# Side-chain replacements in a minibinder against a DUF721 domain protein

The target was a DUF721 domain-containing protein from Ilumatobacteraceae. Its site combined a largely hydrophobic helical surface with an adjoining strand region rich in charged residues. All structures and effects on binding described here were computational predictions, and none was measured.

Target sequence: MTSQDRDPVSISESVNSVVNALFGPGGASVGGVFGQWEEVVGDQVAAHVRPIRLDGTHLVVEVDDPAWATQVEFLSSTIISRVSEVVGATIDRIEITVGRPT

Starting design, an 88-residue minibinder: GPEERRRLRRMIREIEGELKEMLEEILRFLPLYSEEEKHEFVRELFEIYNMIRRAESLEEAREARRRLREWHGRNREIVREKRAAAAQ

Backbone model:
Amino acid sequence: MTSQDRDPVSISESVNSVVNALFGPGGASVGGVFGQWEEVVGDQVAAHVRPIRLDGTHLVVEVDDPAWATQVEFLSSTIISRVSEVVGATIDRIEITVGRPT
Amino acid sequence: GPEERRRLRRMIREIEGELKEMLEEILRFLPLYSEEEKHEFVRELFEIYNMIRRAESLEEAREARRRLREWHGRNREIVREKRAAAAQ
């Protein structure tokens, strides 16, 4: 029987430990939003919109184009619902910044 | 084919081990990071973690490894600076 190279429990435990060390009680929410972002918003949105910070229930995202800022505002309630559904985290505000991808 | 998939799984396991080792090395120093550094750390951590999880070719896995090693080097530099400042 071969060991599972991609066992989410072993590497994900190390990742979760670091996130908890950085953020304490909010770590599960941070890890979920950053780790499952594509599932939350879908491939097309994720290509242009990324989370950059989660402070409690205040999510800050960065978009690569002002048109996408408008789209995120339009989708805000959907994103909030998806974060709750997929991650189990509560978001009450989305702040949008326009940046340059690196 | 089956040989390429086996080589991919082996490489992914190696990269996951490298990530785990880096995290263990850095963990005790993370309280010294500024809030901005902590958010940058978690953002890059998940970018690399997701690259590892989603790699479907040796080329994608090699890119994840390259990104991990560059990120590891940057974090070693941050830790070195924090340790030097704490020793002052």

The binder's first helix lay along target I11, S14, V15, V18 and L22. Its second helix shared part of that surface and extended over target F23, F34 and G35, reaching E38 on one side and the strand residues R50, I52 and R53 on the other. Each trial altered the best binder so far, called the parent sequence, and was compared with it.

## Trial 1: V42L

Binder V42, on the second helix, rested against target F23 and F34. With leucine there, the design was predicted to bind far worse, and the parent sequence was kept. No reliable bound arrangement emerged. Leucine is just as hydrophobic but reaches farther, so the likely difficulty was a lack of room beside the two rings.

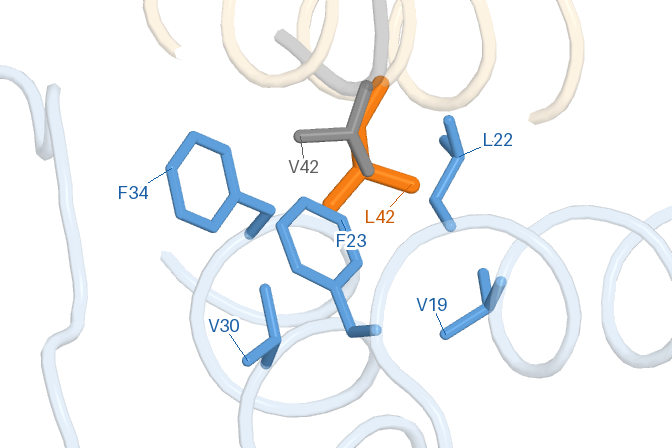
V42L near target L22, F23, V30 and F34, with the old side chain in gray, the new one in orange and target residues in blue. In every panel, a dashed line is a polar contact in that particular model; the text follows the consensus of the predictions, so the two can differ.

## Trial 2: E35R, H39W and R54K

All three replacements fell on the second helix. Binder E35 had no lasting partner, H39 touched target F23 and R53, and R54 both leaned on target E38 and formed a salt bridge with it. The modelled interface improved greatly, and this design became the parent sequence.

W39 retained the histidine's partners and added target V30, F34 and L54, plausibly because its broad indole ring covered more hydrophobic surface. R35 formed a salt bridge with target D55, although it also approached the like charge of target R53. K54 preserved the bridge to E38. Because the replacements arrived together, none could be credited individually.

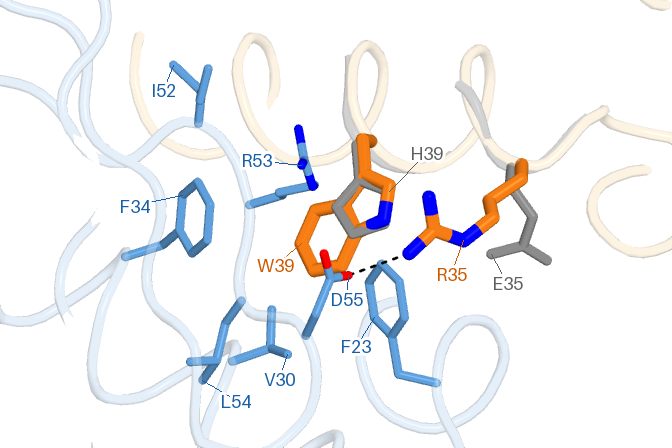
H39W and E35R beside target F23, V30, F34, R53, L54 and D55.

## Trial 3: E16Q

On the first helix, binder E16 only grazed target I11 in the new parent sequence. Glutamine left predicted binding essentially unchanged and was not adopted. It brushed I11 in the same way, suggesting that the negative charge mattered little here.

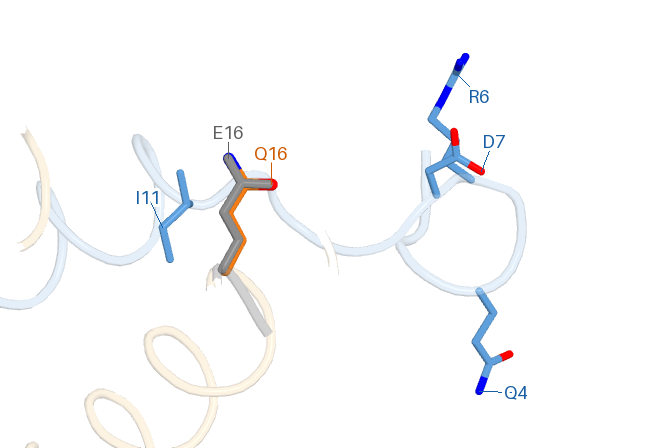
E16Q near target Q4, R6, D7 and I11.

## Trial 4: V42L

Leucine was tried again at binder position 42, now with W39 nearby and the valine still against target F23 and F34. The replacement was predicted to impair binding, so valine stayed. This time a bound arrangement was obtained, in which L42 touched target L22 and V30 as well as both phenylalanines. Touching more neighbours did not mean fitting better, and the longer side chain probably crowded the space between the helices.

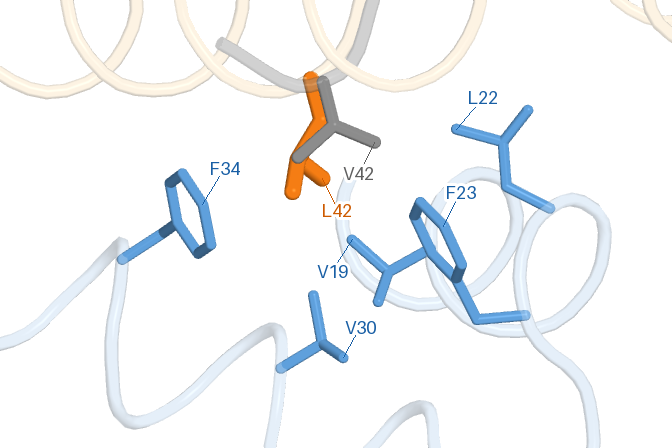
V42L among target V19, L22, F23, V30 and F34.

## Trial 5: R53N

Binder R53, late in the second helix, made only glancing contact with target G35. The modelled interface neither improved nor deteriorated with asparagine, and the arginine was retained. N53 had no consistent target partner, but there had apparently been little to lose.

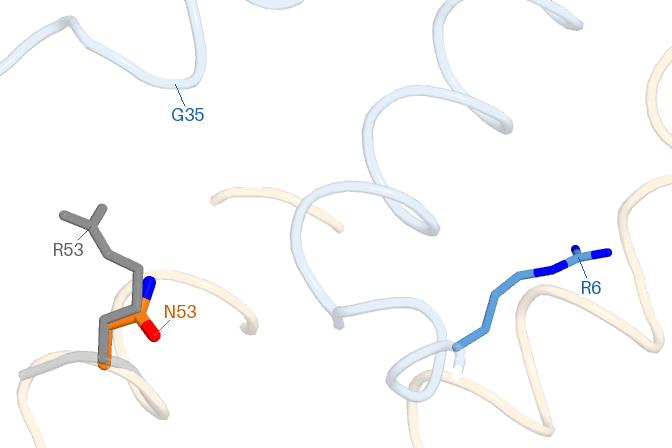
Binder R53N near target R6 and G35.

## Trial 6: Y49W

The ring of binder Y49, on the second helix, lay against target I11, S12 and V15. A tryptophan was predicted to bind about equally well and was not carried forward. W49 touched only I11, so the larger ring seemed to be tolerated without making better use of the surface.

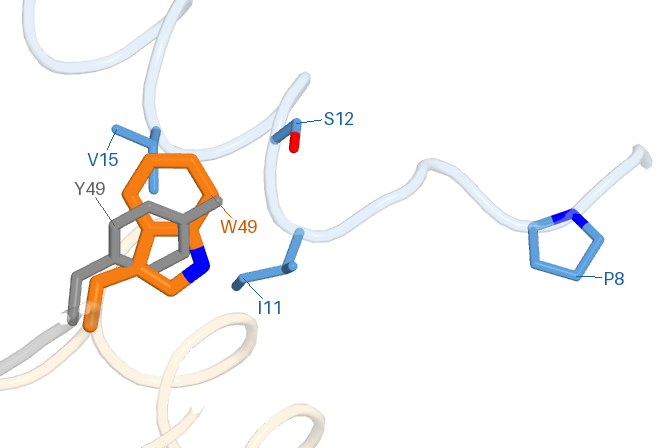
Y49W beside target P8, I11, S12 and V15.

## Trial 7: K20I, V42Y and A55W

Binder K20, on the first helix, skimmed target I11 and S14, while V42 sat against F23 and F34. Binder A55 lay in a loop with no regular target contact. Together, the replacements were predicted to impair binding severely, and all were discarded.

I20 settled against target V9 and I11, and W55 found no partner. Y42 spread across target V19, L22, F23, V30 and F34. Elsewhere, binder L45 gained target V18, but binder F46 lost V15, V19 and G31. The bulky tyrosine may have pushed F46, one turn away, out of its seat. That would agree with the leucine trials, although the tyrosine was never tested alone.

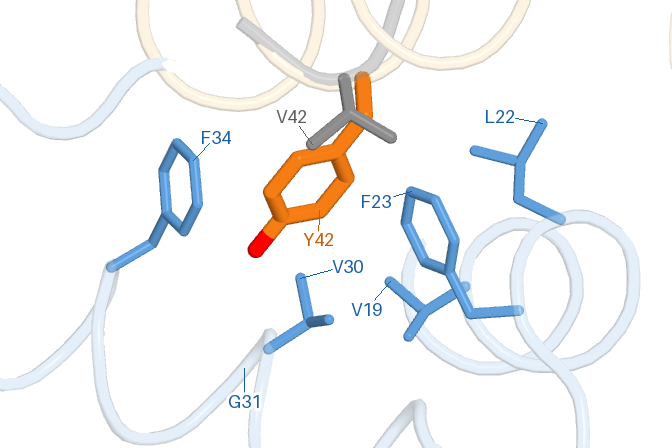
V42Y among target V19, L22, F23, V30, G31 and F34.

## Trial 8: L32E, W39R and F46L

Binder L32, at the end of the first helix, had no persistent contact with the target. W39 covered target F23, V30, F34, R53 and L54, and F46 lay across V15, V19, G31, F34 and G35. The modelled interface deteriorated sharply, leaving the parent sequence in place.

The variant could not be placed on the target with confidence. Two large aromatic side chains had gone at once, and R39 would have brought positive charge to a hydrophobic patch beside target R53. These were plausible causes, but their shares could not be separated.

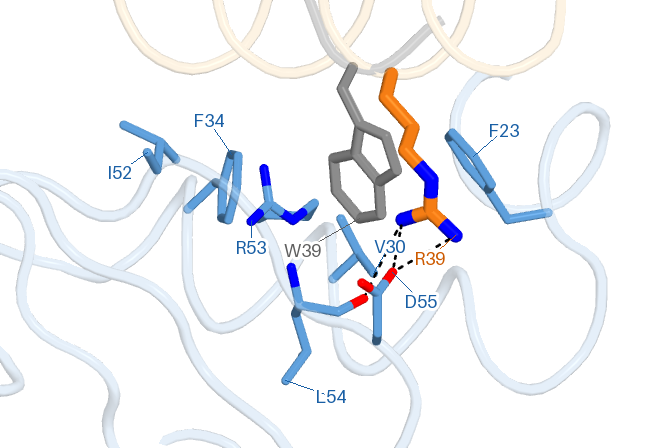
W39R near target F23, V30, F34, R53, L54 and D55.

## Trial 9: F46E

Here binder F46 alone was replaced, exchanging the ring that spanned target V15, V19, G31, F34 and G35 for glutamate. The design was predicted to bind much worse and was dropped. Again, no dependable complex emerged. Glycines leave a shallow hollow on a helix that suits a flat ring, whereas a carboxylate there would probably shed water without finding a compensating charge.

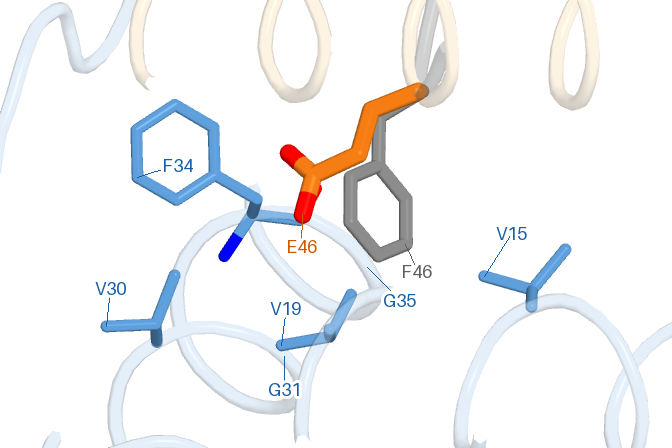
F46E laid onto the parent sequence's pose, beside target V15, V19, G31, F34 and G35.

## Trial 10: E36L

Binder E36, near the start of the second helix, had no stable partner on the target. Leucine made no appreciable difference to predicted binding and was not kept. It found no partner either, so the added hydrophobic surface presumably went unused.

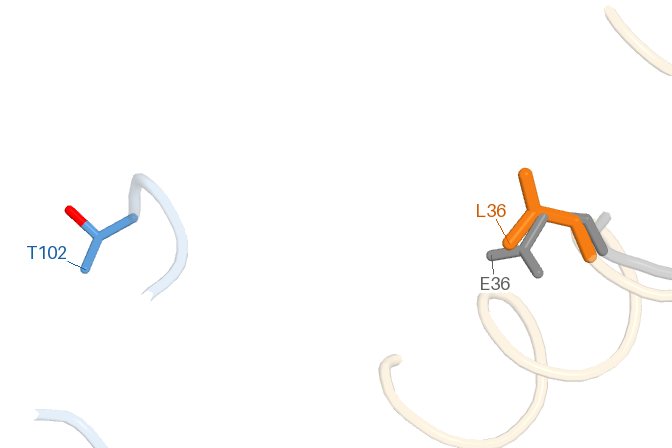
E36L with target T102.

## Trial 11: Y49L

Binder Y49, still against target I11, S12 and V15, was next changed to leucine. This design was predicted to bind better and became the parent sequence.

L49 touched only V15, but contacts appeared at the other end of the interface. Binder L27 reached target S17, binder L30 reached A21, and binder K38 formed a hydrogen bond to the backbone of target L22. A side chain smaller than either tyrosine or tryptophan may have allowed the helices to settle more snugly along the target.

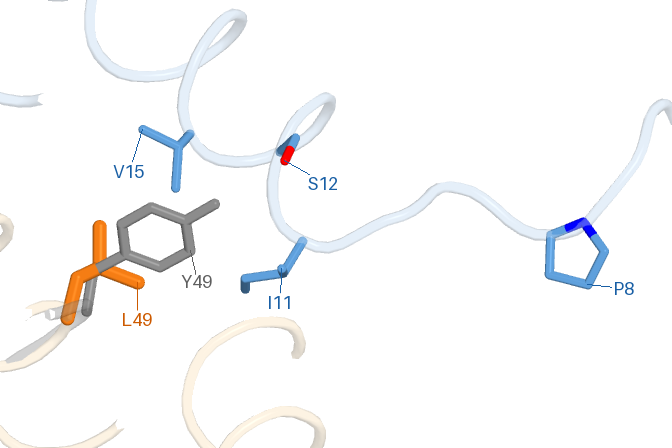
Y49L beside target P8, I11, S12 and V15.

## Trial 12: N50Q

On the second helix, binder N50 came just within reach of target E38. Lengthening it to glutamine left the modelled interface about as good as before, so asparagine remained. Q50 did form a hydrogen bond with E38. Such a bond at the edge of an interface competes with water, which may explain why it brought no net benefit.

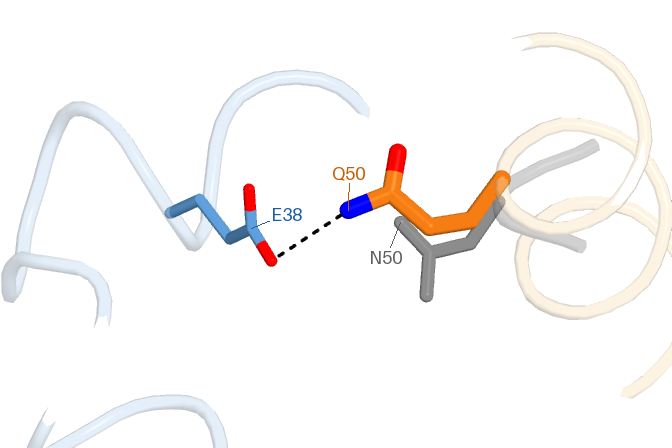
N50Q beside target E38.

## Trial 13: K20M

In this parent sequence, binder K20 lay against target V9 and made a hydrogen bond to its backbone. Methionine was predicted to bind comparably and was passed over. M20 moved onto target I11, the hydrogen bond disappeared, and binder L23 lost contact with target V15. The new hydrophobic contact may have roughly offset those losses.

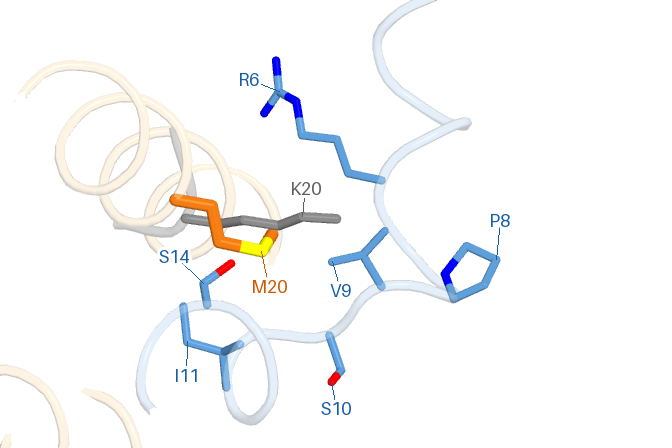
K20M near target V9, S10, I11 and S14.

## Trial 14: L30V

Binder L30, late in the first helix, contacted target V18, A21 and L22. Shortening it to valine was predicted to improve binding, and the replacement was carried forward. Binder V30 kept A21 and L22 but gave up V18, while binder V42 gained contact with the target's own V30. As at position 49, trimming a side chain may have let a neighbouring part of the binder sit closer.

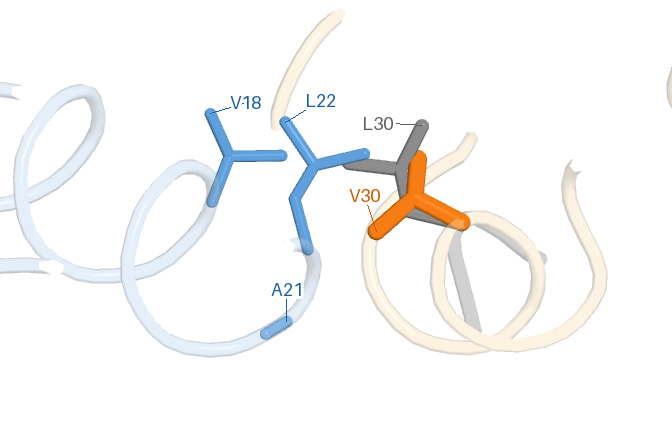
Binder L30V beside target V18, A21 and L22.

## Trial 15: F46Y

Tyrosine added a hydroxyl to binder F46, whose ring still covered target V15, V19, G31, F34 and G35. Predicted binding stayed about level, and phenylalanine was retained. Y46 held on to V15, F34 and G35 but lost V19 and G31. Set beside the glutamate result, this suggested that the hollow accepted a polar tip provided the aromatic ring remained.

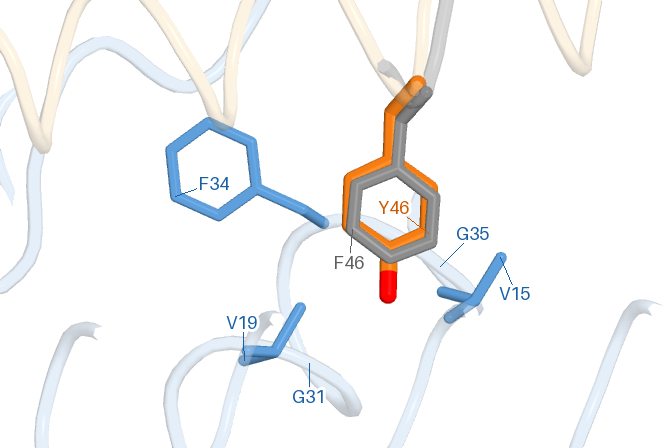
F46Y among target V15, V19, G31, F34 and G35.

## Trial 16: E16I

Binder E16, still at the fringe of target I11, was replaced with isoleucine. The modelled interface showed no real change in quality, and the parent sequence stood. I16 made firmer contact with I11, yet charged, polar and hydrophobic residues had all fared alike here, implying that the position contributed little.

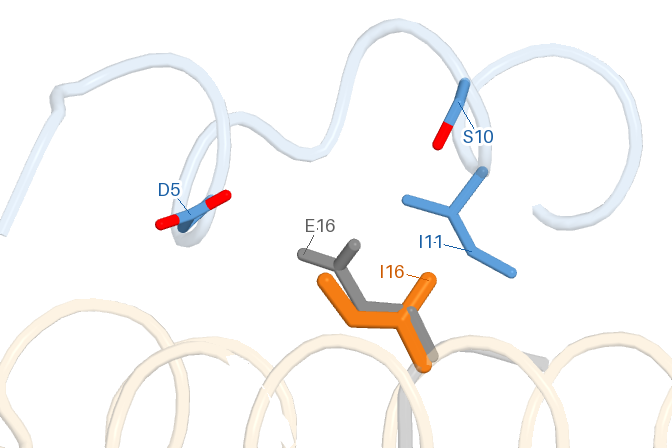
E16I near target D5, S10 and I11.

## Trial 17: E24R

Binder E24, on the first helix, lightly touched target S14. Reversing its charge with arginine was predicted neither to improve nor to impair binding, and glutamate stayed. R24 made no sustained target contact and probably faced the solvent.

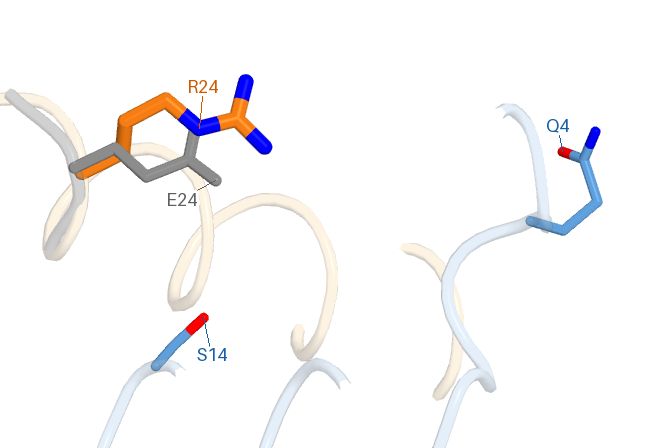
E24R near target Q4 and S14.

## What the predictions favor against this target

The best design came from trial 14 and carried L30V, E35R, H39W, Y49L and R54K. It was predicted to bind far better than the starting design, with a confidently modelled interface.

Final design: GPEERRRLRRMIREIEGELKEMLEEILRFVPLYSREEKWEFVRELFEILNMIRKAESLEEAREARRRLREWHGRNREIVREKRAAAAQ

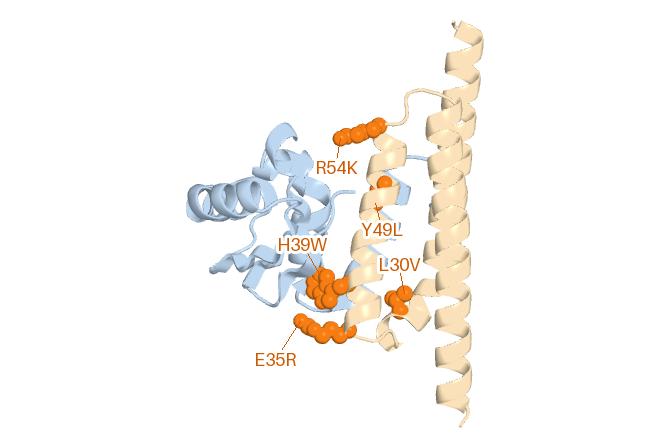
The final complex, with the target in pale blue, the binder in pale orange and side chains that differ from the start as orange spheres.

The predictions favored a hydrophobic core with carefully matched side-chain sizes. Binder position 46 called for an aromatic ring, phenylalanine or tyrosine, over target V15, F34 and G35. Tryptophan at binder 39 covered the patch around target F23, V30, F34 and L54, though it was only introduced or removed alongside other replacements. Compact aliphatic residues did best at the other key positions: valine at 42 against target F23 and F34, valine at 30 against A21 and L22, and leucine at 49 against V15. Binder L19, L23, L27, F41 and L45 completed the hydrophobic face but were never varied.

Around that core, binder R35 paired with target D55, and binder R53 and K54 with target E38, although none of these salt bridges was tested in isolation. Single replacements at binder positions 16, 20, 24, 36, 50 and 53 offered no predicted gain. The changes to avoid were extra bulk at 42, a negative charge at 46, and probably the loss of both aromatic rings at 39 and 46.